Reading a nanobody interface on CutA, round by round

The surface we look at today is a mixed one: exposed aromatic side chains on neighbouring strands, several acidic residues close by, and a loop rich in proline that runs along the edge. It belongs to CutA, the divalent-cation tolerance protein, here from Lacipirellulaceae, and the binder covering it is a nanobody. Nothing here has been measured in a laboratory: the structures are computed, and every effect I describe is read from a prediction model's own scoring of the interface.

The target sequence is: MLLEVTTTTGDRAIAERIAAELVDKRLAACVQITGPATSSYHWDGAIEITEEWLCTAKSSDDHWGAIQEVVSRLHPYDVPELIATEIVRVSDAYGAWLRRELASVEG

The starting nanobody is: QVQLQESGGGSVQAGGSLKLSCAASGRPISDFAMGWFRQAPGQDREFVATIKRSGITYYADSVKGRFTISRDNAKNTGYLQMNSLKPEDTAVYYCAASSNPKAEKEERFQYWGQGTQVTVSS

The predicted pose of the binder on its target:
């Protein structure tokens, strides 16, 4: 099952480190860094507004555990965002490329 | 509300070691991320290390491999072991705690100790 996995960070350099390691280890075929994004959330009786960068990885279910390990190690947040959505449709050529890049990891 | 008190600071020669303690009272430290920050004279306060609620640790590049953050939930105390100290490590060291899931930088840490001086002479 192909997944799009997202984490966010307040430091673009951290997003870049995560992206580099995920691609280097073949845990993601591609990682996109987008932003800045404005994040709003409740904190300490008020709404916090902060700037963050999204790190979005094209991956698969088989790599979920390894992606969690990388994010846990590299991400400075106490409880970082780490969510996945299923890629329900993909073009034939792009899907073949994704699976090829991800299958380079020894089983 | 949690109250934090640092101890273990002092003077040491370059290459030496110190272990800082951060005693907490009022609430269990297991409720928080804990962190250490430092401030040299005339400089902004900078991040040193954090230990997440999960127990996973994160370090500034400048101290990685030399410093170790830890905590003992039963004693309600956090620690910073500082090895291979350099004159550049001279600063007031602050213990901090946060319940914010995005805690990493000082502005998201709610509770602060008074600081303990570490002086590293060449």
């Amino acid at each position: 099952m192909l997944l799009e996995v997202t984490t966010t960070t307040g430091d673009r350099a951290i997003a870049e480190r995560i992206a580099a390691e995920l691609v280097d280890k073949r845990l993601a075929a591609c990682v996109q860094i987008t932003g800045p994004a404005t994040s709003s959330y409740h904190w300490d009786g008020a709404i916090e507004i902060t700037e963050e960068w999204l790190c979005t990885a094209k991956s698969s279910d088989d790599h979920w555990g390894a992606i969690q390990e990388v994010v846990s190690r590299l991400h400075p947040y106490d409880v970082p965002e780490l969510i996945a959505t299923e890629i329900v449709r993909v073009s034939d050529a792009y899907g073949a490329w994704l699976r090829r890049e991800l299958a380079s990891v020894e089983g | 509300q949690v109250q934090l008190q640092e101890s273990g600071g002092g003077s040491v020669q370059a290459g030496g070691s110190l272990k800082l303690s951060c005693a907490a009272s009022g609430r269990p430290i297991s409720d928080f991320a804990m962190g250490w920050f430092r401030q040299a004279p005339g400089q902004d306060r900078e991040f040193v290390a954090t230990i997440k609620r999960s127990g996973i640790t994160y370090y500034a590049d400048s101290v990685k491999g030399r410093f170790t953050i830890s905590r003992d939930n039963a004693k309600n105390t956090g620690y910073l072991q500082m090895n291979s100290l350099k004159p550049e490590d001279t600063a007031v060291y602050y213990c901090a705690a946060s319940s914010n899931p995005k805690a990493e930088k000082e502005e998201r840490f709610q509770y602060w100790g008074q600081g303990t001086q570490v002086t590293v002479s060449s």

Residues are counted sequentially along each chain as shown, not by an antibody numbering scheme. On the target, the strands present Tyr41, Trp43, Glu48, Thr50 and Glu52. The loops add Asp44 and the stretch from His75 to Pro80, and a helix offers Ser72.

On the nanobody, CDR3 does much of the work. Lys102 forms a salt bridge with target Glu52 and lies against Tyr41 and Tyr77. Asn100 hydrogen-bonds to Tyr41, while Pro101 and Ala103 pair backbone to backbone with the target's edge loop. From CDR2, Arg53 forms a salt bridge with Asp78, and the Lys52 side chain hydrogen-bonds to target backbone. This is our first parent sequence, and each round is compared with the parent of its moment.

The first round combines Asn100Ala and Lys102Val, both in CDR3. The predicted effect is strongly negative, and the parent sequence stays. Asn100 had bonded to Tyr41 and packed on Trp43; Lys102 had paired with Glu52. The model finds no reliable placement for the variant, so its new contacts can't be read. A likely reason is that two small nonpolar side chains replace a polar group and a positive charge, though the round can't separate them.

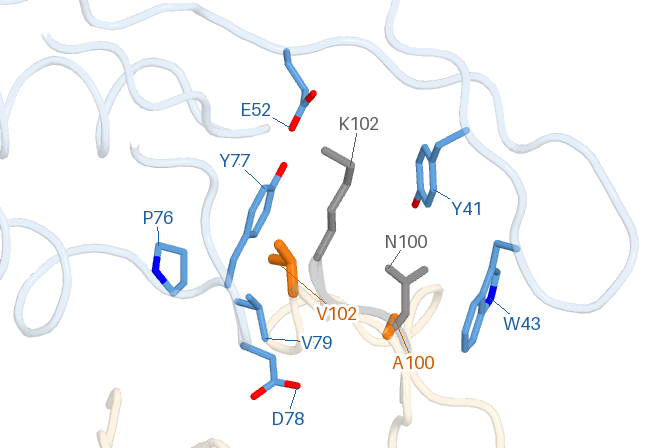
Asn100Ala and Lys102Val, with the variant laid onto the earlier pose: old side chains gray, new ones orange, and target residues including Tyr41, Trp43 and Glu52 blue. Each close-up shows one of several predicted models, with close polar atoms joined by dashes; the discussion ignores those that don't recur across predictions.

Next come Ala33Glu in CDR1 and Gln110Asp at the far end of CDR3. Predicted affinity is much lower, and the parent is kept. Ala33 had rested on target Asp78, and Gln110 on Trp43, next door to Asp44. Again the pose is unreliable. Both substitutions bring negative charge towards an acidic part of the target, so repulsion is a reasonable inference, with the blame undivided.

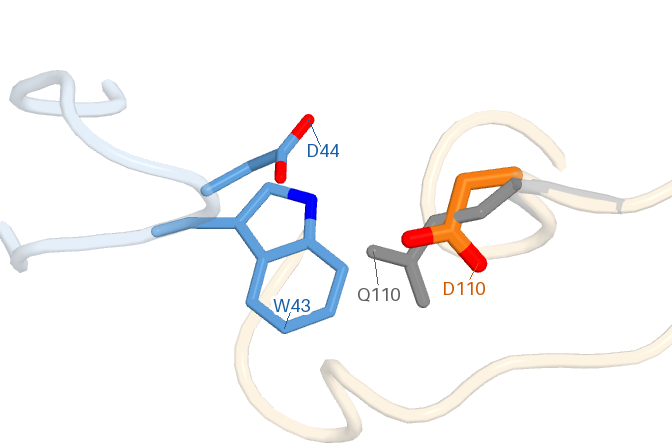
Gln110Asp, with the variant laid onto the earlier pose, beside target Trp43 and Asp44.

The third round pairs Pro101Arg with Gln110Met. It is predicted to be damaging, and the parent sequence remains. Pro101 had held Val79 through packing and joined Asp78 and Val79 by backbone hydrogen bonds, while Gln110 packed on Trp43. The model commits to no dependable arrangement for the variant. One possibility is that losing proline's rigid ring loosens the loop, but Gln110Met may contribute too.

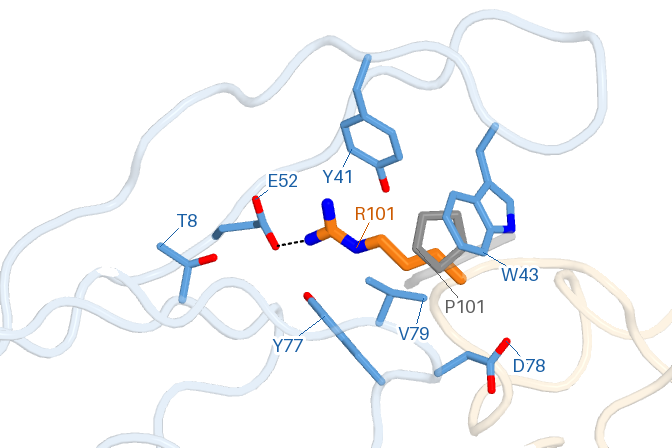
Pro101Arg in CDR3, with target residues including Glu52, Tyr77, Asp78 and Val79.

Now a single substitution, Lys102Arg. It is predicted to be tolerated, with essentially no change, and it isn't carried forward. Arg102 keeps the salt bridge with Glu52 and the packing on Tyr41, Glu52 and Tyr77. Elsewhere, Arg108 loses its hydrogen bond to Tyr41. The simplest reading is that a long, positively charged side chain meets the need here, whichever of the two supplies it.

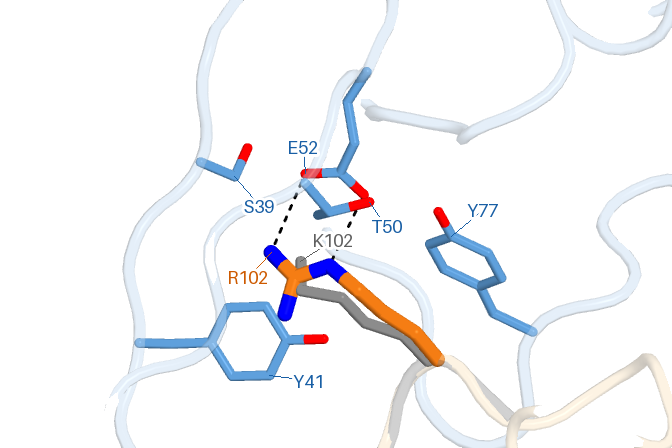
Lys102Arg, shown with target residues including Tyr41, Glu52 and Tyr77.

Glu104Gln is also made alone. Predicted affinity is about the same, and the parent stays as it was. Glu104 had packed on Pro76 and Tyr77; Gln104 keeps only Pro76. The contact with Tyr77 therefore seems dispensable, and so does the negative charge, which had no salt bridge to support it.

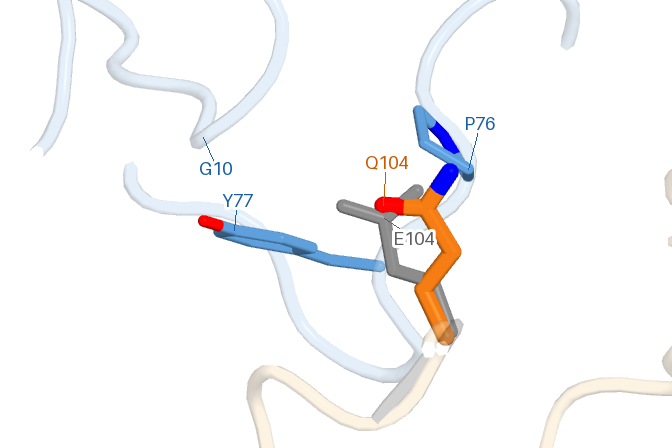
Glu104Gln, near target Pro76 and Tyr77.

The following round is Arg108Ser. The predicted effect is negative, and Arg108 is retained in the parent sequence. This arginine had hydrogen-bonded to Tyr41 and Thr50 on the strands. The serine variant yields no trustworthy pose. Serine is much shorter and uncharged, so it probably can't replace arginine's reach across this surface.

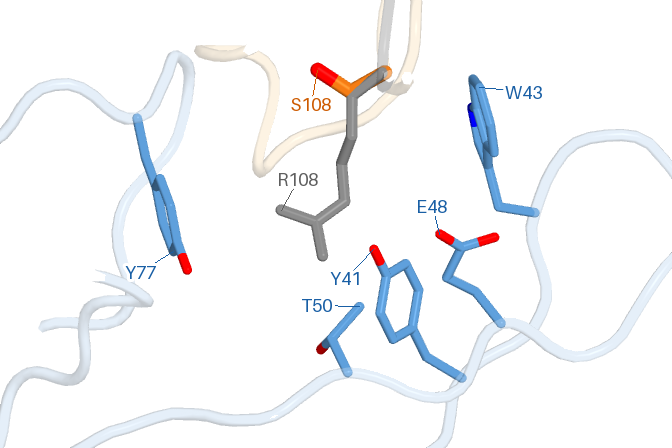
Arg108Ser, facing target residues including Tyr41, Glu48 and Thr50.

Two neighbours of Lys102 change together: Pro101Ser and Ala103Ser. The combination is predicted to be highly damaging, and neither substitution goes forward. Both original residues use their backbones to bond with Asp78, and Pro101 also reaches Val79. The new contacts are too uncertain to interpret. Since a side-chain swap leaves backbone groups in place, the trouble may lie in the loop's shape, perhaps again through loss of the proline ring.

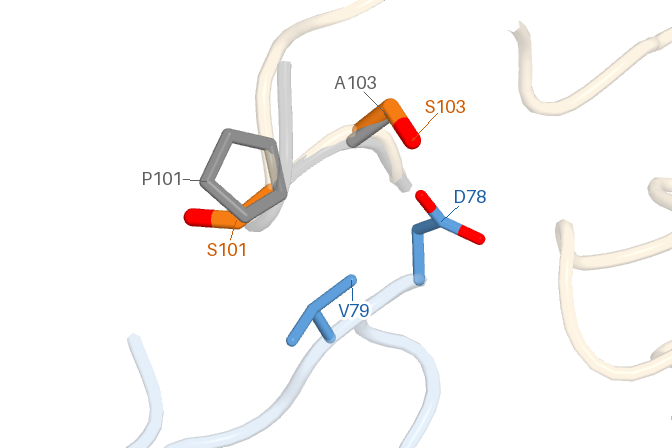
Pro101Ser and Ala103Ser, alongside target Asp78 and Val79.

Pro101Trp tests the same proline alone. Predicted affinity is much lower, so the parent keeps Pro101. The old packing on Val79 and backbone bonding to Asp78 and Val79 give way to a placement the model doesn't trust. This time the result belongs to position 101 itself. Tryptophan is bulky and lacks proline's backbone restraint, and either property could be at fault.

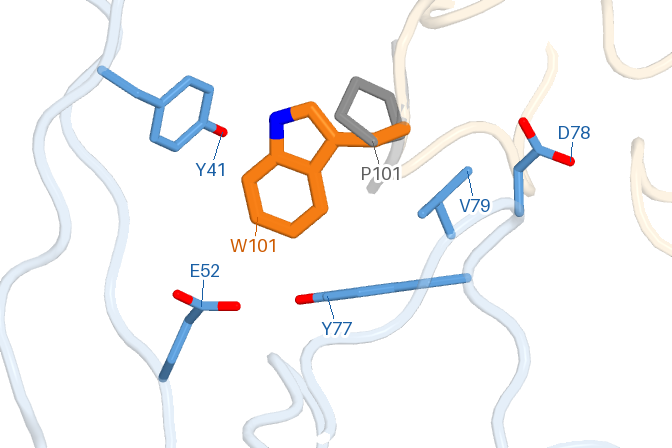
Pro101Trp, with target Tyr41, Glu52, Tyr77, Asp78 and Val79.

Three substitutions arrive together in CDR3: Ser99Asp, Pro101Ala and Lys102Asn. The predicted effect is strongly negative, and the parent sequence is unchanged. Ser99 had only grazed Trp43, whereas Pro101 and Lys102 held the edge loop and Glu52. No confident arrangement replaces them. Losing the positive charge opposite Glu52 is a plausible part of the problem, but the three can't be told apart here.

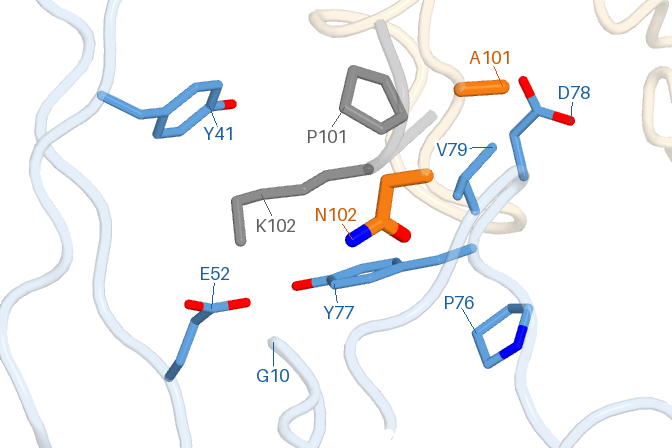
Pro101Ala and Lys102Asn, with the variant laid onto the earlier pose, near target residues including Glu52, Asp78 and Val79.

Back to the end of CDR3, with Gln110Asn on its own. It is predicted to be advantageous, and Asn110 enters the parent sequence. Gln110 had packed on Trp43; Asn110 does so too, and adds packing and a hydrogen bond to Asp44. Elsewhere Arg53 gains packing on Val79, while Lys52 loses its bond to the Ser72 backbone and Arg108 its bond to Tyr41. The shorter amide probably suits the space beside Asp44 better.

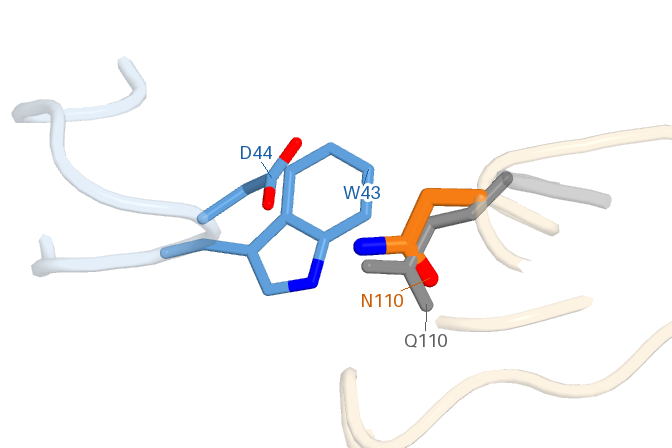
Gln110Asn, beside target Trp43 and Asp44.

On this new parent, Ser98Ala is tried at the start of the CDR3 contact region. Predicted affinity is lower, and Ser98 stays. The serine had brushed Trp43 and Asp78; the alanine brushes only Asp78. That is a small loss, and the contacts alone don't fully explain the result.

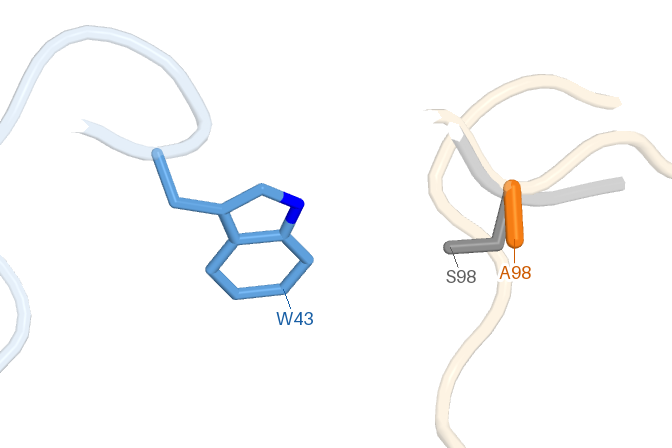
Ser98Ala, near target Trp43.

Pro101Trp returns, now with Asn110 in the background. It is again predicted to be highly damaging, and the parent sequence holds. Proline's packing on Val79 and its backbone bonds to the edge loop are once more replaced by an unreliable pose. The changed background doesn't rescue tryptophan, which fits the idea that this position needs proline's compact, restrained form.

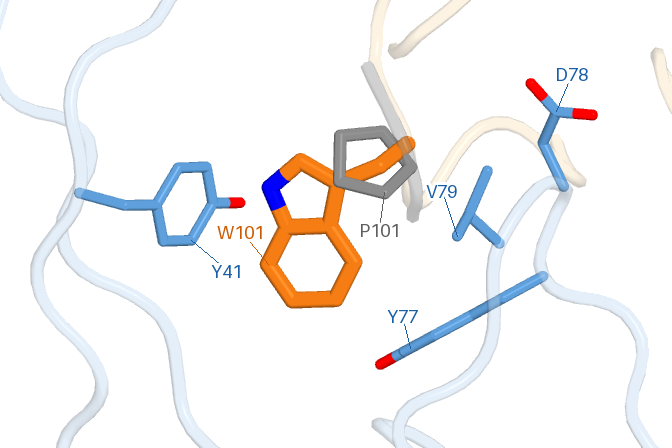
Pro101Trp in the Asn110 background, with target Tyr41, Tyr77, Asp78 and Val79.

The next combination is Asn100His, Glu104Ser and Asn110Gln, the last restoring the original residue. The predicted effect is negative, and all three are left behind. His100 gains a hydrogen bond to Glu48 but gives up the one to Tyr41. Ser104 keeps Pro76 and loses Tyr77. Gln110 loses its bond to Asp44 and merely skims Trp43. That last loss mirrors the earlier gain at 110, so it may well contribute, but the round doesn't isolate it.

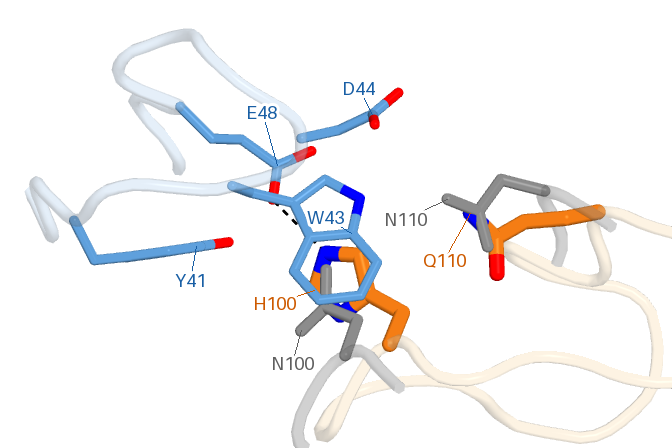
Asn100His and Asn110Gln, with target Tyr41, Trp43, Asp44 and Glu48.

Phe32Asn in CDR1 is joined by Ala103Arg in CDR3. Predicted affinity is much lower, and the parent is retained. Phe32 had made only slight contact with Asp78, while Ala103 bonded to the same residue through its backbone. The variant's contacts can't be read with confidence. A long arginine may not fit where the small alanine sits, though Phe32Asn shares the uncertainty.

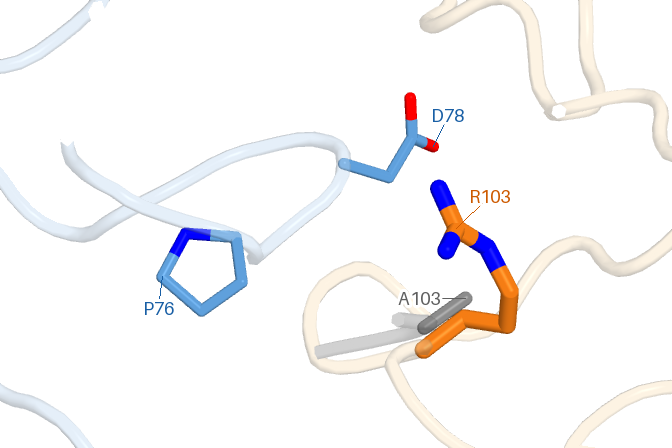
Ala103Arg, near target Pro76 and Asp78.

Ala33Tyr is paired with Glu107Arg. The pair is predicted to be advantageous, and both join the parent sequence. Tyr33 packs on Asp78, just as Ala33 did, and position 107 has no steady target contact before or after. Tyrosine's larger surface could help at Asp78, but the listed contacts don't show why the pair improves.

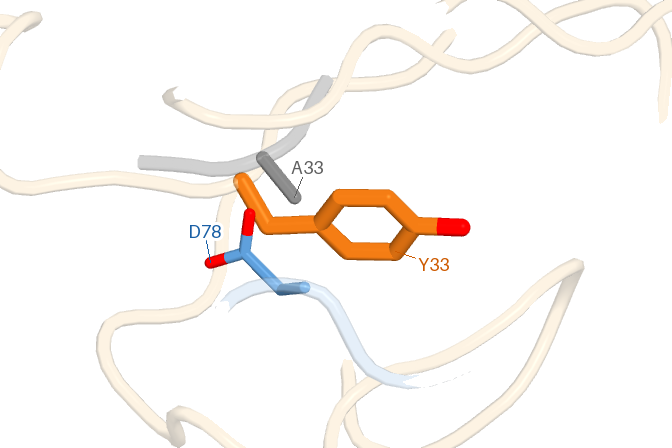
Ala33Tyr in CDR1, with target Asp78.

Another triple follows: Tyr58Asn in CDR2, with Ser99Asp and Glu104Asp in CDR3. The predicted effect is positive, and all three are carried forward. Asp99 now hydrogen-bonds to Trp43, which Ser99 had only grazed. Asp104 keeps Pro76 but drops Tyr77, and position 58 has no steady contact in either version. Arg108 also gains a hydrogen bond to Thr50. The added polar contacts are a plausible source of the gain, but no single substitution can claim it.

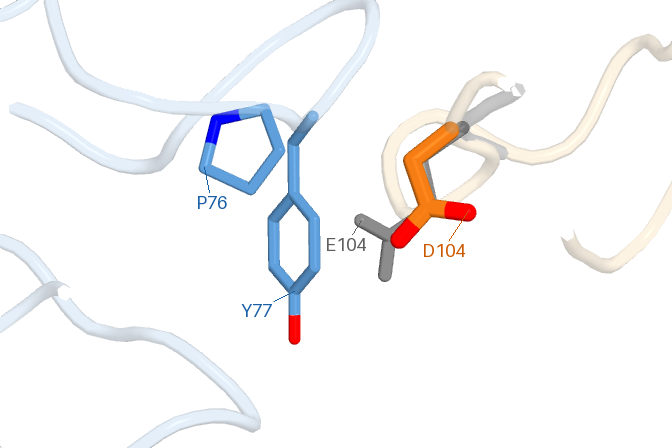
Glu104Asp, near target Pro76 and Tyr77.

With that parent in place, the substitutions are Tyr33Leu, Arg108Lys and Asn110Lys. Together they are predicted to be damaging, and none is kept. Leu33 still packs on Asp78. Lys108 gains a salt bridge with Glu48 but loses packing on Trp43 and the bond to Thr50. Lys110 exchanges its hydrogen bond to Asp44 for a salt bridge. Evidently, extra charge pairs don't guarantee a better prediction; the lost arginine contacts may outweigh them.

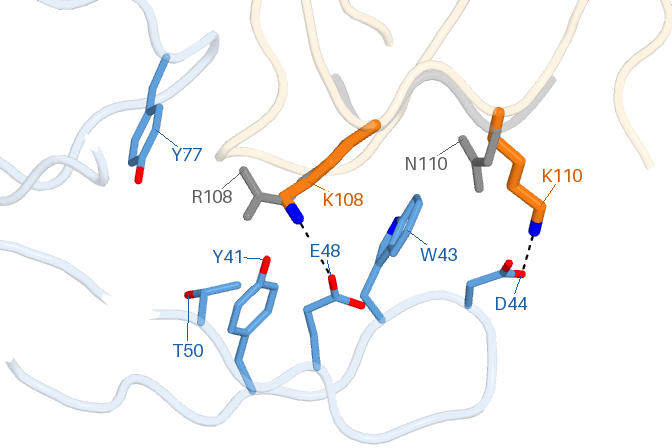
Arg108Lys and Asn110Lys, with target residues including Trp43, Asp44, Glu48 and Thr50.

Asn100His comes back, this time with Arg108Tyr. Predicted affinity is much lower, and the parent sequence stands. His100 retains the hydrogen bond to Tyr41 and the packing on Tyr41 and Trp43. Tyr108 still packs on Trp43, but bonds to Glu48 instead of Thr50. The contacts change too little to explain so large a drop; loss of arginine's positive charge near acidic residues may be part of it.

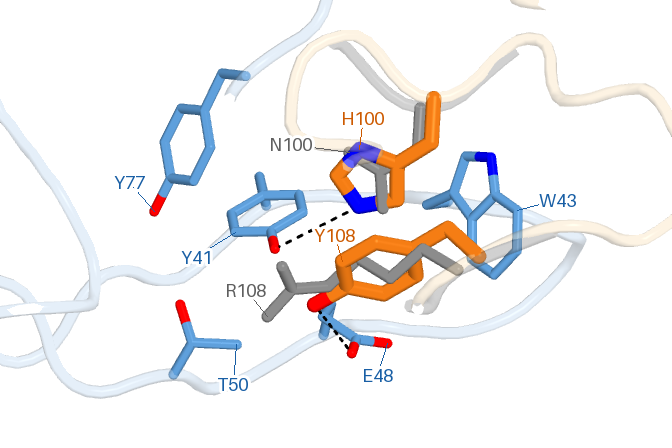
Asn100His and Arg108Tyr, with target residues including Tyr41, Trp43, Glu48 and Thr50.

Lys102Phe and Asn110Val make up the next round. The predicted effect is strongly negative, and both are dropped. Phe102 preserves the packing on Tyr41, Glu52 and Tyr77 but has no salt bridge with Glu52. Val110 stays on Trp43 and loses Asp44 altogether. Two polar or charged partnerships disappear together, which probably matters more than the packing that survives.

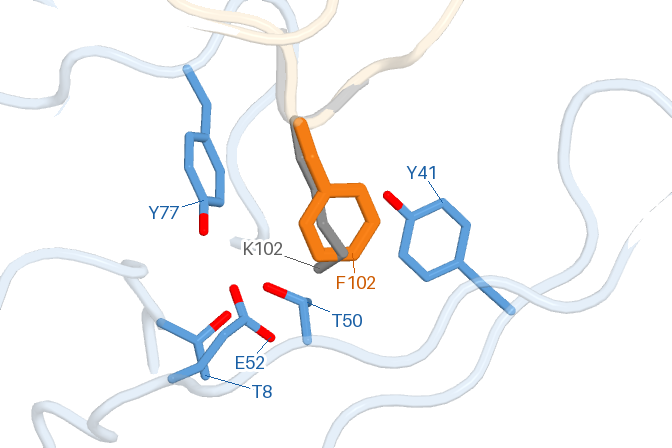
Lys102Phe, with target residues including Tyr41, Glu52 and Tyr77.

That is the last round. The best design is the parent sequence that came out of the Tyr58Asn, Ser99Asp and Glu104Asp round, which also carries Ala33Tyr, Glu107Arg and Gln110Asn. Its predicted affinity is much higher than the starting nanobody's, and the model is confident of its interface. Whether it truly binds remains unknown.

The final sequence is: QVQLQESGGGSVQAGGSLKLSCAASGRPISDFYMGWFRQAPGQDREFVATIKRSGITNYADSVKGRFTISRDNAKNTGYLQMNSLKPEDTAVYYCAASDNPKADKERRFNYWGQGTQVTVSS

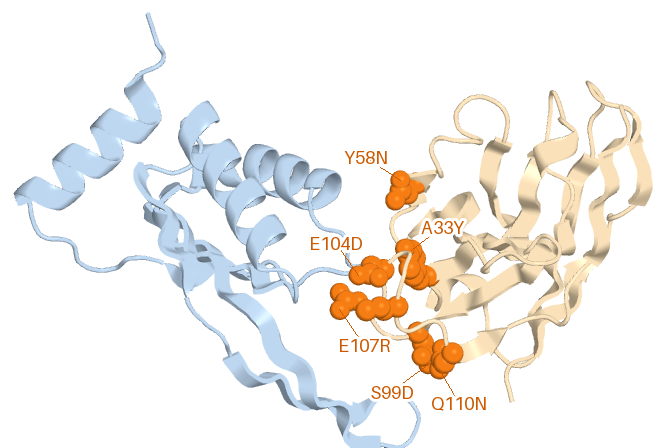
The whole final complex, with the target pale blue, the nanobody pale orange, and the side chains that differ from the start shown as orange spheres.

So what does this target want from a binder? The predictions favor a long, positively charged side chain at 102, facing Glu52 between Tyr41 and Tyr77. Lysine and arginine score alike, while valine, asparagine and phenylalanine appear only in combinations that fare far worse. At 101 they favor proline: tryptophan fails twice on its own, and the other replacements lose in company. Ala103 is best left small, although serine and arginine were never tried there alone.

At 110, asparagine beside Trp43 and Asp44 has the clearest support, since it improves the prediction alone. Aspartate, methionine, lysine and valine all sit in losing combinations. Arginine is favored at 108, where serine fails alone and lysine and tyrosine fail in company. Asn100 looks worth keeping, with the same caution about shared blame. Aspartate at 99 can bond to Trp43, but it belongs to one losing and one winning combination, so its own value is open. Position 104 is more forgiving, as glutamine there changes almost nothing.

Around Asp78, Arg53 supplies a fitting positive charge and Tyr33 a broad aromatic surface. Arg53 was never varied, so its importance is inferred from contacts alone. What to avoid, on these predictions, is disturbing the proline, removing the positive charge opposite Glu52, or placing new acids against Asp78 and Asp44. It is also unwise to assume that one more salt bridge will pay for the contacts it replaces.